# A minibinder for a putative quinol monooxygenase from Pseudomonas

An isoleucine on one of the target's helices was the landmark of this site on a putative quinol monooxygenase from Pseudomonas. Aspartates and nonpolar side chains lay nearby, and a short loop led on to a strand with accessible backbone groups. The binding effects described here, like the structures, were calculated and would need testing in the laboratory.

Target sequence: MAIECVNTIEIQLPACRSDVFAEYAQAHVLRLQRSPGCLDYVLARSSQVEHRWWLNGYWQSKALMESSFDGEAMAELLDDLIQNGATLSFGSFAPMAKAHGR

Starting binder, 82 residues: SPDEIFKFLRKKIFNNEITFNTIEELEEMIDNLSPPELTEEFLNRLIGYLEQFQKMVGDKNPELREEIQELIEYAEEILEEL

Backbone model:
Amino acid sequence: MAIECVNTIEIQLPACRSDVFAEYAQAHVLRLQRSPGCLDYVLARSSQVEHRWWLNGYWQSKALMESSFDGEAMAELLDDLIQNGATLSFGSFAPMAKAHGR
Amino acid sequence: SPDEIFKFLRKKIFNNEITFNTIEELEEMIDNLSPPELTEEFLNRLIGYLEQFQKMVGDKNPELREEIQELIEYAEEILEEL
């Protein structure tokens, strides 16, 4: 169960939408977590920038991560975020070799 | 189909591949829709995605930003006729 790939979604929301986001975002996170190959999906609020959130997926393979981008769970999330005026930024990463987490 | 258009738009957002060719391909996909597919729901969703495109382009390519704006205004004109 090694993490082969990580994707990130940086979410900047208007102030009026940010507090409500945490409540409805949890349903999206649960649906994303059920995606084939998903080891975990984590929502985090920035402690440094107001109204900024990070959504991070951890995947068994790059292929399964990329398949999720075509899935209904991701489509529903993006539609909701765009409707709420979010500014989005996307990244994907491969983890470095583990040195200390054995 | 409208679903195909939104899948295309999401992939361009994921890959940060918003170029003049992206807009050209989008316009062709829209031209291939039948009139019943040009619903108020479709147009409002399209405008939302185009506004996200503008945010991602920012000030880096003013000509592309303006082309996206023209497409938004075109969609808004269709909405007013519905």

Binder helix 1 presented R10, I13 and F14 to a nonpolar patch formed by target F69, M74, A75, L78 and F90. Binder helix 3 placed R45 and Y49 at target D79, with Y49 also against the isoleucine, I82, while Q52 and K55 followed the target backbone from G85 to L88. Every mutation was made in the binder and compared with the parent sequence, meaning the best design up to that point.

## Trial 1: Y49K

Y49K had a strongly negative predicted effect. The helix 3 tyrosine had hydrogen-bonded to target D79 and rested against target I82, whereas the lysine variant could not be placed reliably. Lysine could in principle pair with aspartate, but its flexible chain was probably a poor substitute for the ring.

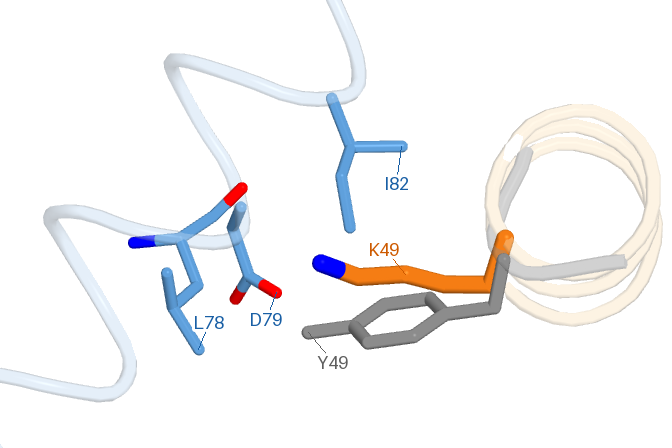
Y49K laid onto the parent's pose near target L78, D79 and I82, with the old side chain gray, the new one orange and target residues blue. Each close-up shows one of several predicted models, with close polar atoms joined by dashes; a bond that most other predictions lack is treated as absent in the text.

## Trial 2: R10E and K11E

Together, R10E and K11E came out far behind in the prediction. In helix 1, R10 had lain across target A75 and L78, and K11 had grazed target D70. The variant had no dependable binding mode. Repulsion from target D70 and D79 was plausible, although the two mutations' effects could not be separated.

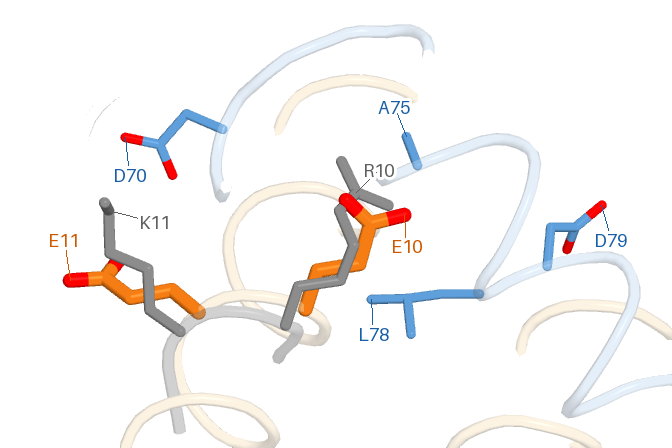
R10E and K11E with target D70, A75, L78 and D79.

## Trial 3: K11Q

K11Q left predicted binding essentially unchanged, and the parent sequence was kept. Glutamine gave up the faint touch on target D70, while binder R10 formed a salt bridge with target D79. The lysine's charge seemed dispensable in this background.

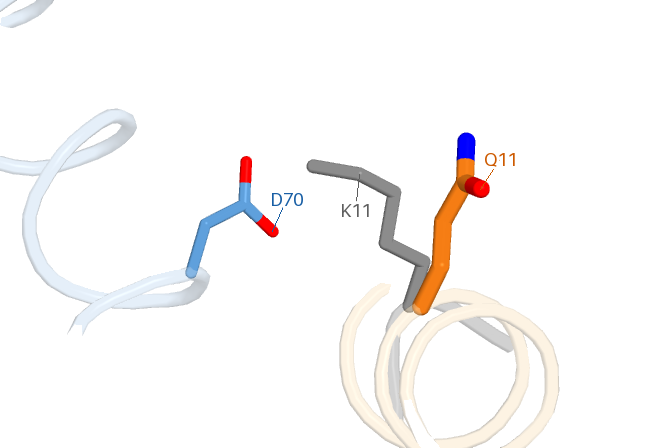
K11Q beside target D70.

## Trial 4: Y49M

The Y49M variant was expected to be a weaker binder. Its position on the target became uncertain. Methionine kept nonpolar bulk, but had neither the flat ring that met target I82 nor the hydroxyl that reached target D79, so hydrophobicity alone appeared insufficient.

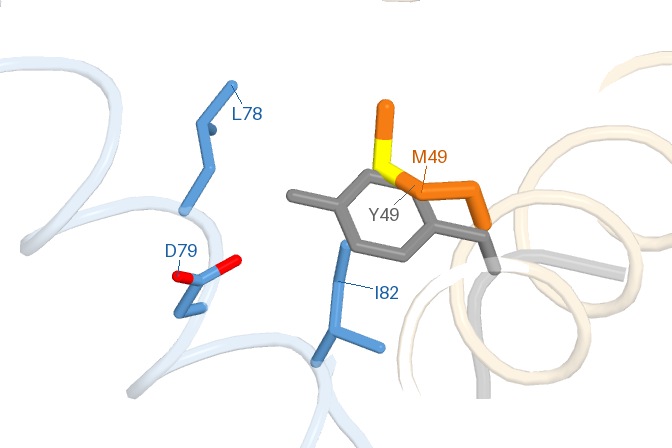
Y49M with target L78, D79 and I82.

## Trial 5: I13D

I13D was predicted to impair binding. The helix 1 isoleucine had nestled against target F90, and with aspartate no convincing arrangement emerged. Burying a carboxylate beside a phenyl ring strips away water without supplying a polar partner, a likely reason for the loss.

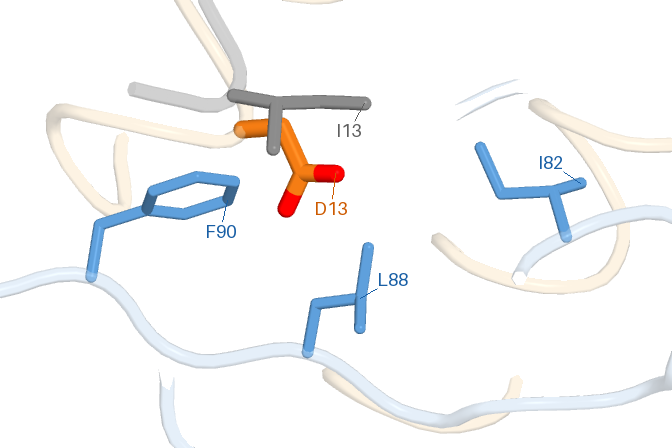
I13D near target I82, L88 and F90.

## Trial 6: Q52N

Q52N finished about level in the prediction and was not adopted. The helix 3 glutamine had touched target L88 and hydrogen-bonded to its backbone. The shorter asparagine leaned on target I82 instead, and binder K55 lost its bond to the backbone of target A86. Those hydrogen bonds were apparently replaceable.

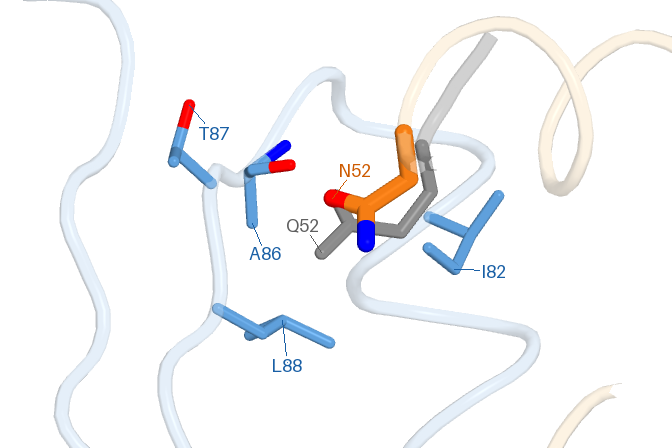
Q52N among target I82, A86, T87 and L88.

## Trial 7: Y49S

Y49S underperformed badly in silico. No trustworthy model of the complex was obtained. Serine retained a hydroxyl, but was probably too short to reach target D79 or cover target I82 as tyrosine had.

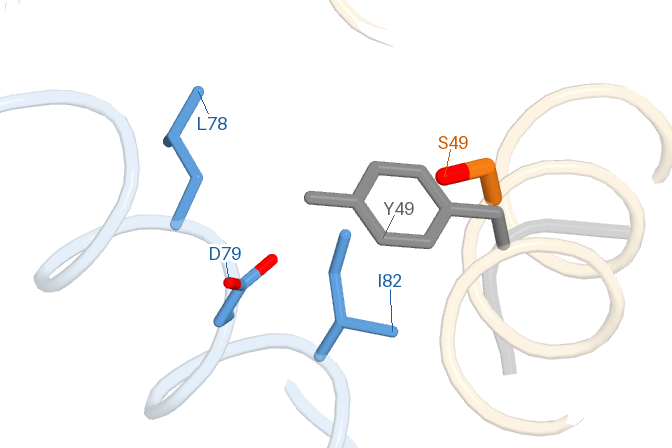
Y49S with target L78, D79 and I82.

## Trial 8: F14P

F14P came out ahead in the prediction and entered the parent sequence. Phenylalanine in helix 1 had touched target F69, M74, L78 and F90, while proline kept only F69 and F90. Binder Q52 gained contact with target I82, and binder K55 traded its hydrogen bond to the backbone of target A86 for one to T87. The compact ring may have let the binder settle differently, though the contacts did not clearly explain the gain.

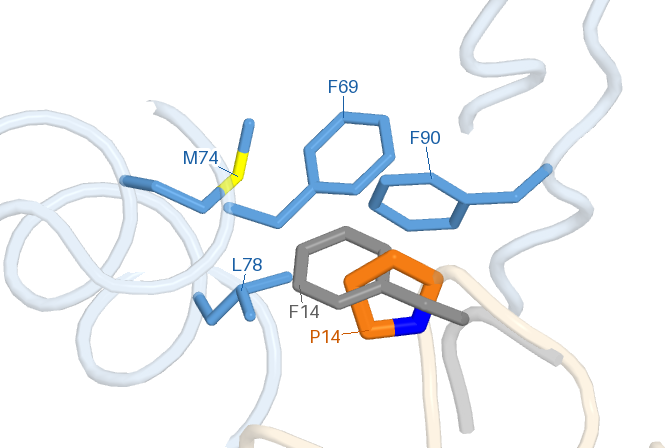
F14P with target F69, M74, L78 and F90.

## Trial 9: R10N

The predicted effect of R10N was negative. In the parent sequence, R10 now combined contact with target A75 and L78 with a salt bridge to target D79. Asparagine preserved the packing but lost the bridge, and a new hydrogen bond from binder N16 to the backbone of target F90 apparently did not compensate.

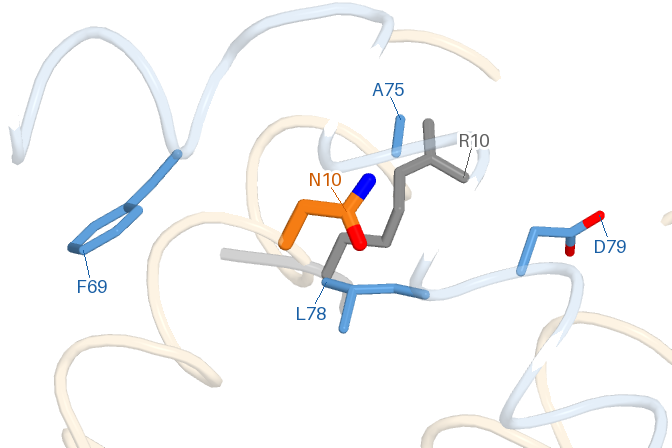
R10N with target F69, A75, L78 and D79.

## Trial 10: R10P

With R10P, a much weaker binder was expected. The variant found no well-defined place on the target. Proline lacked arginine's reach over target A75 and L78 and its charge for target D79, and may also have distorted helix 1.

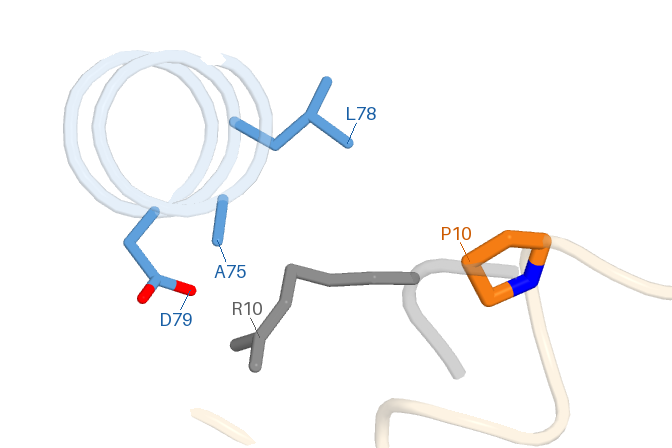
R10P laid onto the parent's pose beside target A75, L78 and D79.

## Trial 11: R45A

R45A was predicted to improve binding and was carried forward. The helix 3 arginine had formed a salt bridge with target D79, whereas alanine only brushed target I82. Since binder R10 also paired with D79, a second arginine may have been redundant or crowded there.

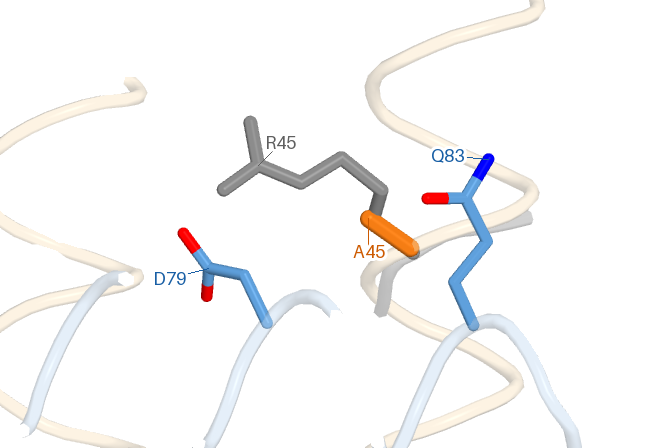
R45A near target D79 and Q83.

## Trial 12: G48A and K55R

The combination of G48A and K55R fell far behind in the prediction. Both lay in helix 3. Alanine, like glycine, only skimmed target I82. Arginine stayed against target T87, but hydrogen-bonded to the backbone of A86 in place of T87. This trial alone could not assign the loss to either mutation.

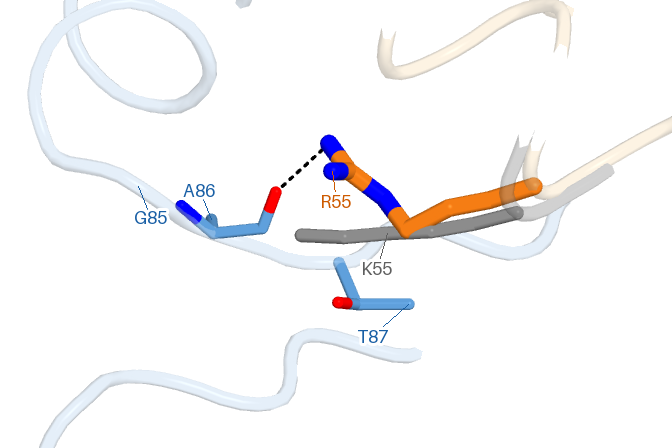
K55R beside target G85, A86 and T87.

## Trial 13: G48A

G48A alone was predicted to impair binding severely. It was therefore enough to produce a loss like that of trial 12, leaving the effect of K55R unresolved. The added methyl group made only glancing contact with target I82 and Q83, which did not explain so large a drop.

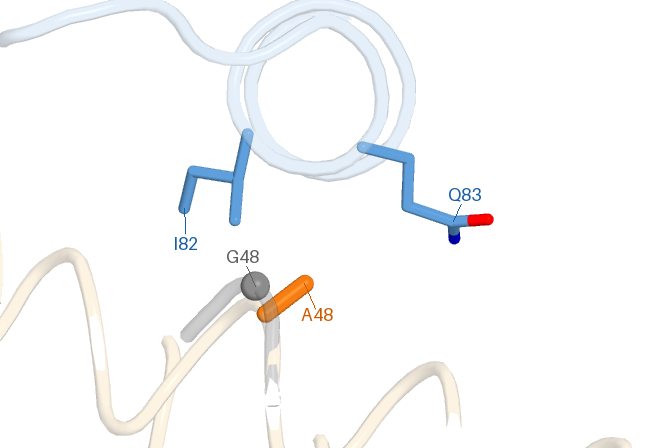
G48A next to target I82 and Q83.

## Trial 14: R10V

R10V had a large negative effect on predicted binding. The complex could not be modelled with assurance. Valine offered nonpolar surface for target A75 and L78, but was short and uncharged, again suggesting a need to reach target D79.

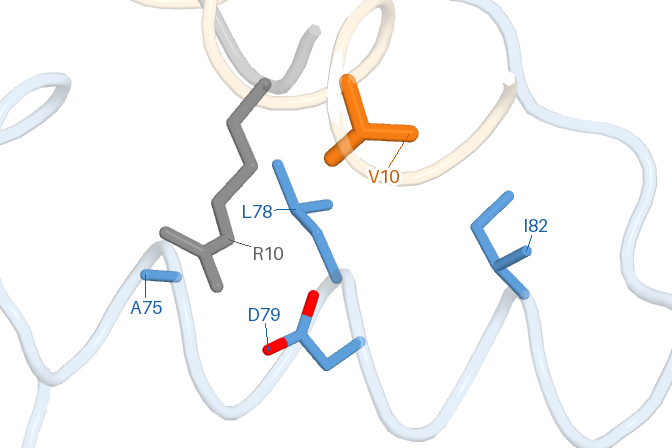
R10V with target A75, L78, D79 and I82.

## Trial 15: Q52H

Q52H underperformed the parent sequence in silico. Histidine still lay against target I82 and L88 but lost the hydrogen bond to the L88 backbone. Binder I13 gained contact with target I82, and binder K55 gave up its packing on target T87 while bonding to the backbone of G85. Because Q52N had tolerated losing the L88 bond in an earlier parent, the bulky ring may have been the larger problem.

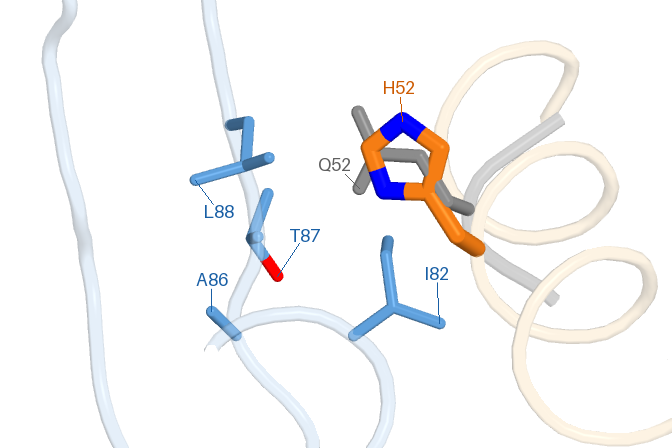
Q52H among target I82, A86, T87 and L88.

## Trial 16: Q52E

The Q52E variant was expected to be a far weaker binder. Glutamate reproduced glutamine's packing on target I82 and L88 and its hydrogen bond to the L88 backbone, so the contacts gave no explanation. The likeliest cost was a negative charge partly shielded from water.

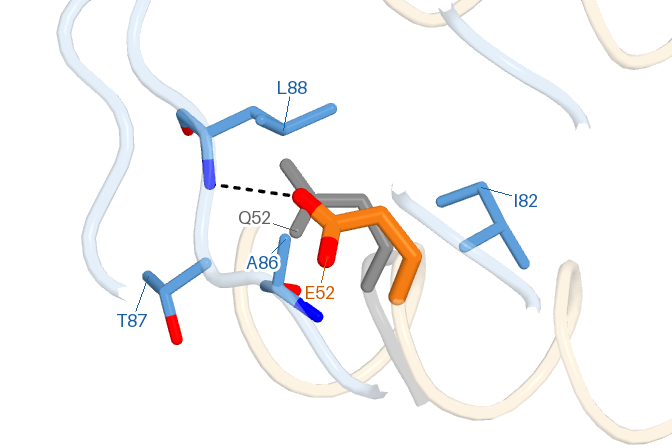
Q52E among target I82, A86, T87 and L88.

## Trial 17: G48R and Q52S

G48R with Q52S outperformed the parent sequence in silico, and both were kept. Arginine lay along target I82 and G85, where glycine had offered almost nothing. Serine let go of target I82 but maintained the contact and backbone hydrogen bond with L88.

The surrounding interface shifted too. Binder I13 reached target L88, and binder Y49 lost its hydrogen bond to target D79. Binder K55 left target T87 for a salt bridge with target E10, although this brought it near the positive target R52. The smaller serine may have allowed a pose that suited arginine, but neither mutation was tried alone.

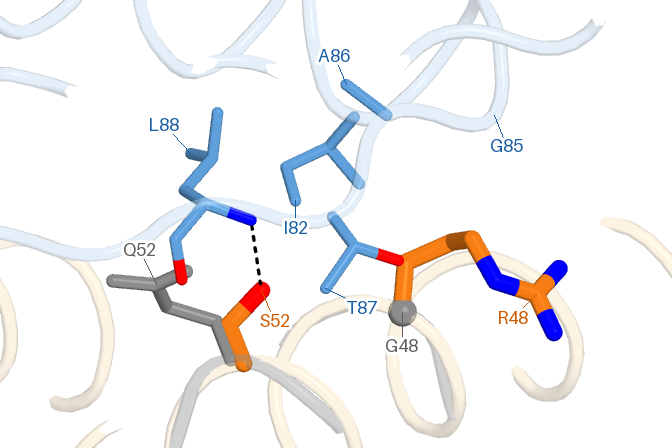
G48R and Q52S with target I82, G85, A86, T87 and L88, the old binder laid onto the new pose.

## Trial 18: R10G

R10G came out far behind in the prediction. Its placement on the target was unreliable. Glycine removed the side chain that had spanned target A75, L78 and D79, and its flexibility may have loosened helix 1.

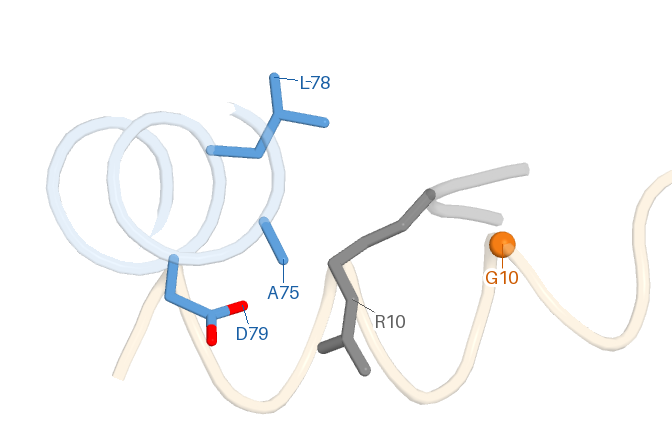
R10G laid onto the parent's pose beside target A75, L78 and D79.

## Trial 19: F53M and K55R

The predicted effect of F53M together with K55R was negative. Neither residue at helix 3 position 53 touched the target consistently. Arginine at 55 kept the salt bridge with target E10 and stayed near target R52, but lost lysine's contact with S89, while binder I13 parted from target L88. Either the changed contacts or altered packing within the binder could have been responsible.

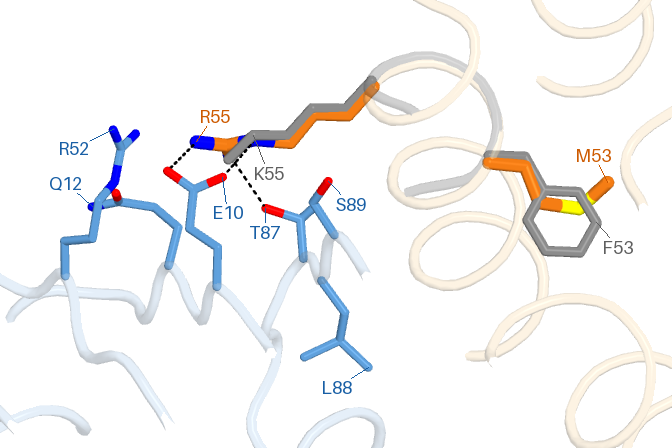
F53M and K55R with target E10, Q12, R52, T87, L88 and S89.

## The final design and what the target wants

The best design came from trial 17 and carried F14P, R45A, G48R and Q52S. It was expected to be a much stronger binder than the starting design, and its interface was modelled with confidence.

Final sequence: SPDEIFKFLRKKIPNNEITFNTIEELEEMIDNLSPPELTEEFLNALIRYLESFQKMVGDKNPELREEIQELIEYAEEILEEL

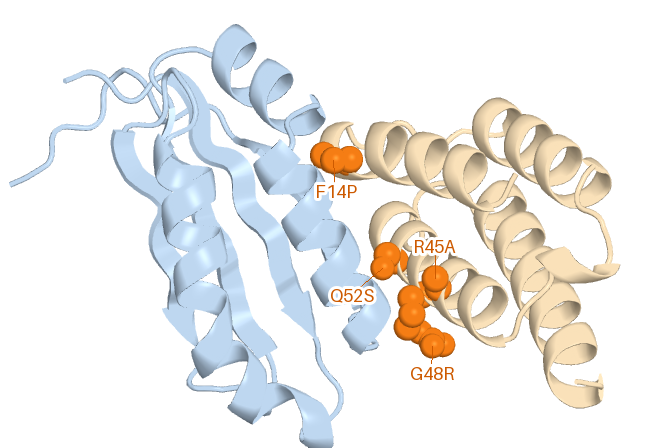
The final complex, with the target pale blue, the binder pale orange and the side chains that differ from the start as orange spheres.

On binder helix 1, the predictions favored a long, positive side chain at position 10, where arginine crossed target A75 and L78 to reach D79 and every replacement fell behind. They also favored nonpolar I13 against target L88 and F90, and compact P14 against target F69 and F90. Binder K11 paired with target D70 in the final model, though glutamine had served equally well earlier.

On helix 3, the predictions favored tyrosine at 49, probably for its ring against target I82, since its hydrogen bond was absent from the final design. Alanine was preferred to arginine at 45. Binder R48 and S52 were favored as a pair, covering target I82 and G85 and bonding to the L88 backbone. Along the target's strands, binder K55 paired with E10 and binder M56 rested on S89 and F90, though M56 was never varied.

The choices to avoid, according to the predictions, were acidic residues at binder positions 13 and 52, short or uncharged residues at 10, lysine, methionine or serine at 49, and, at least alongside Q52, alanine at 48. Histidine at 52 was also disfavored, as were both pairs containing K55R.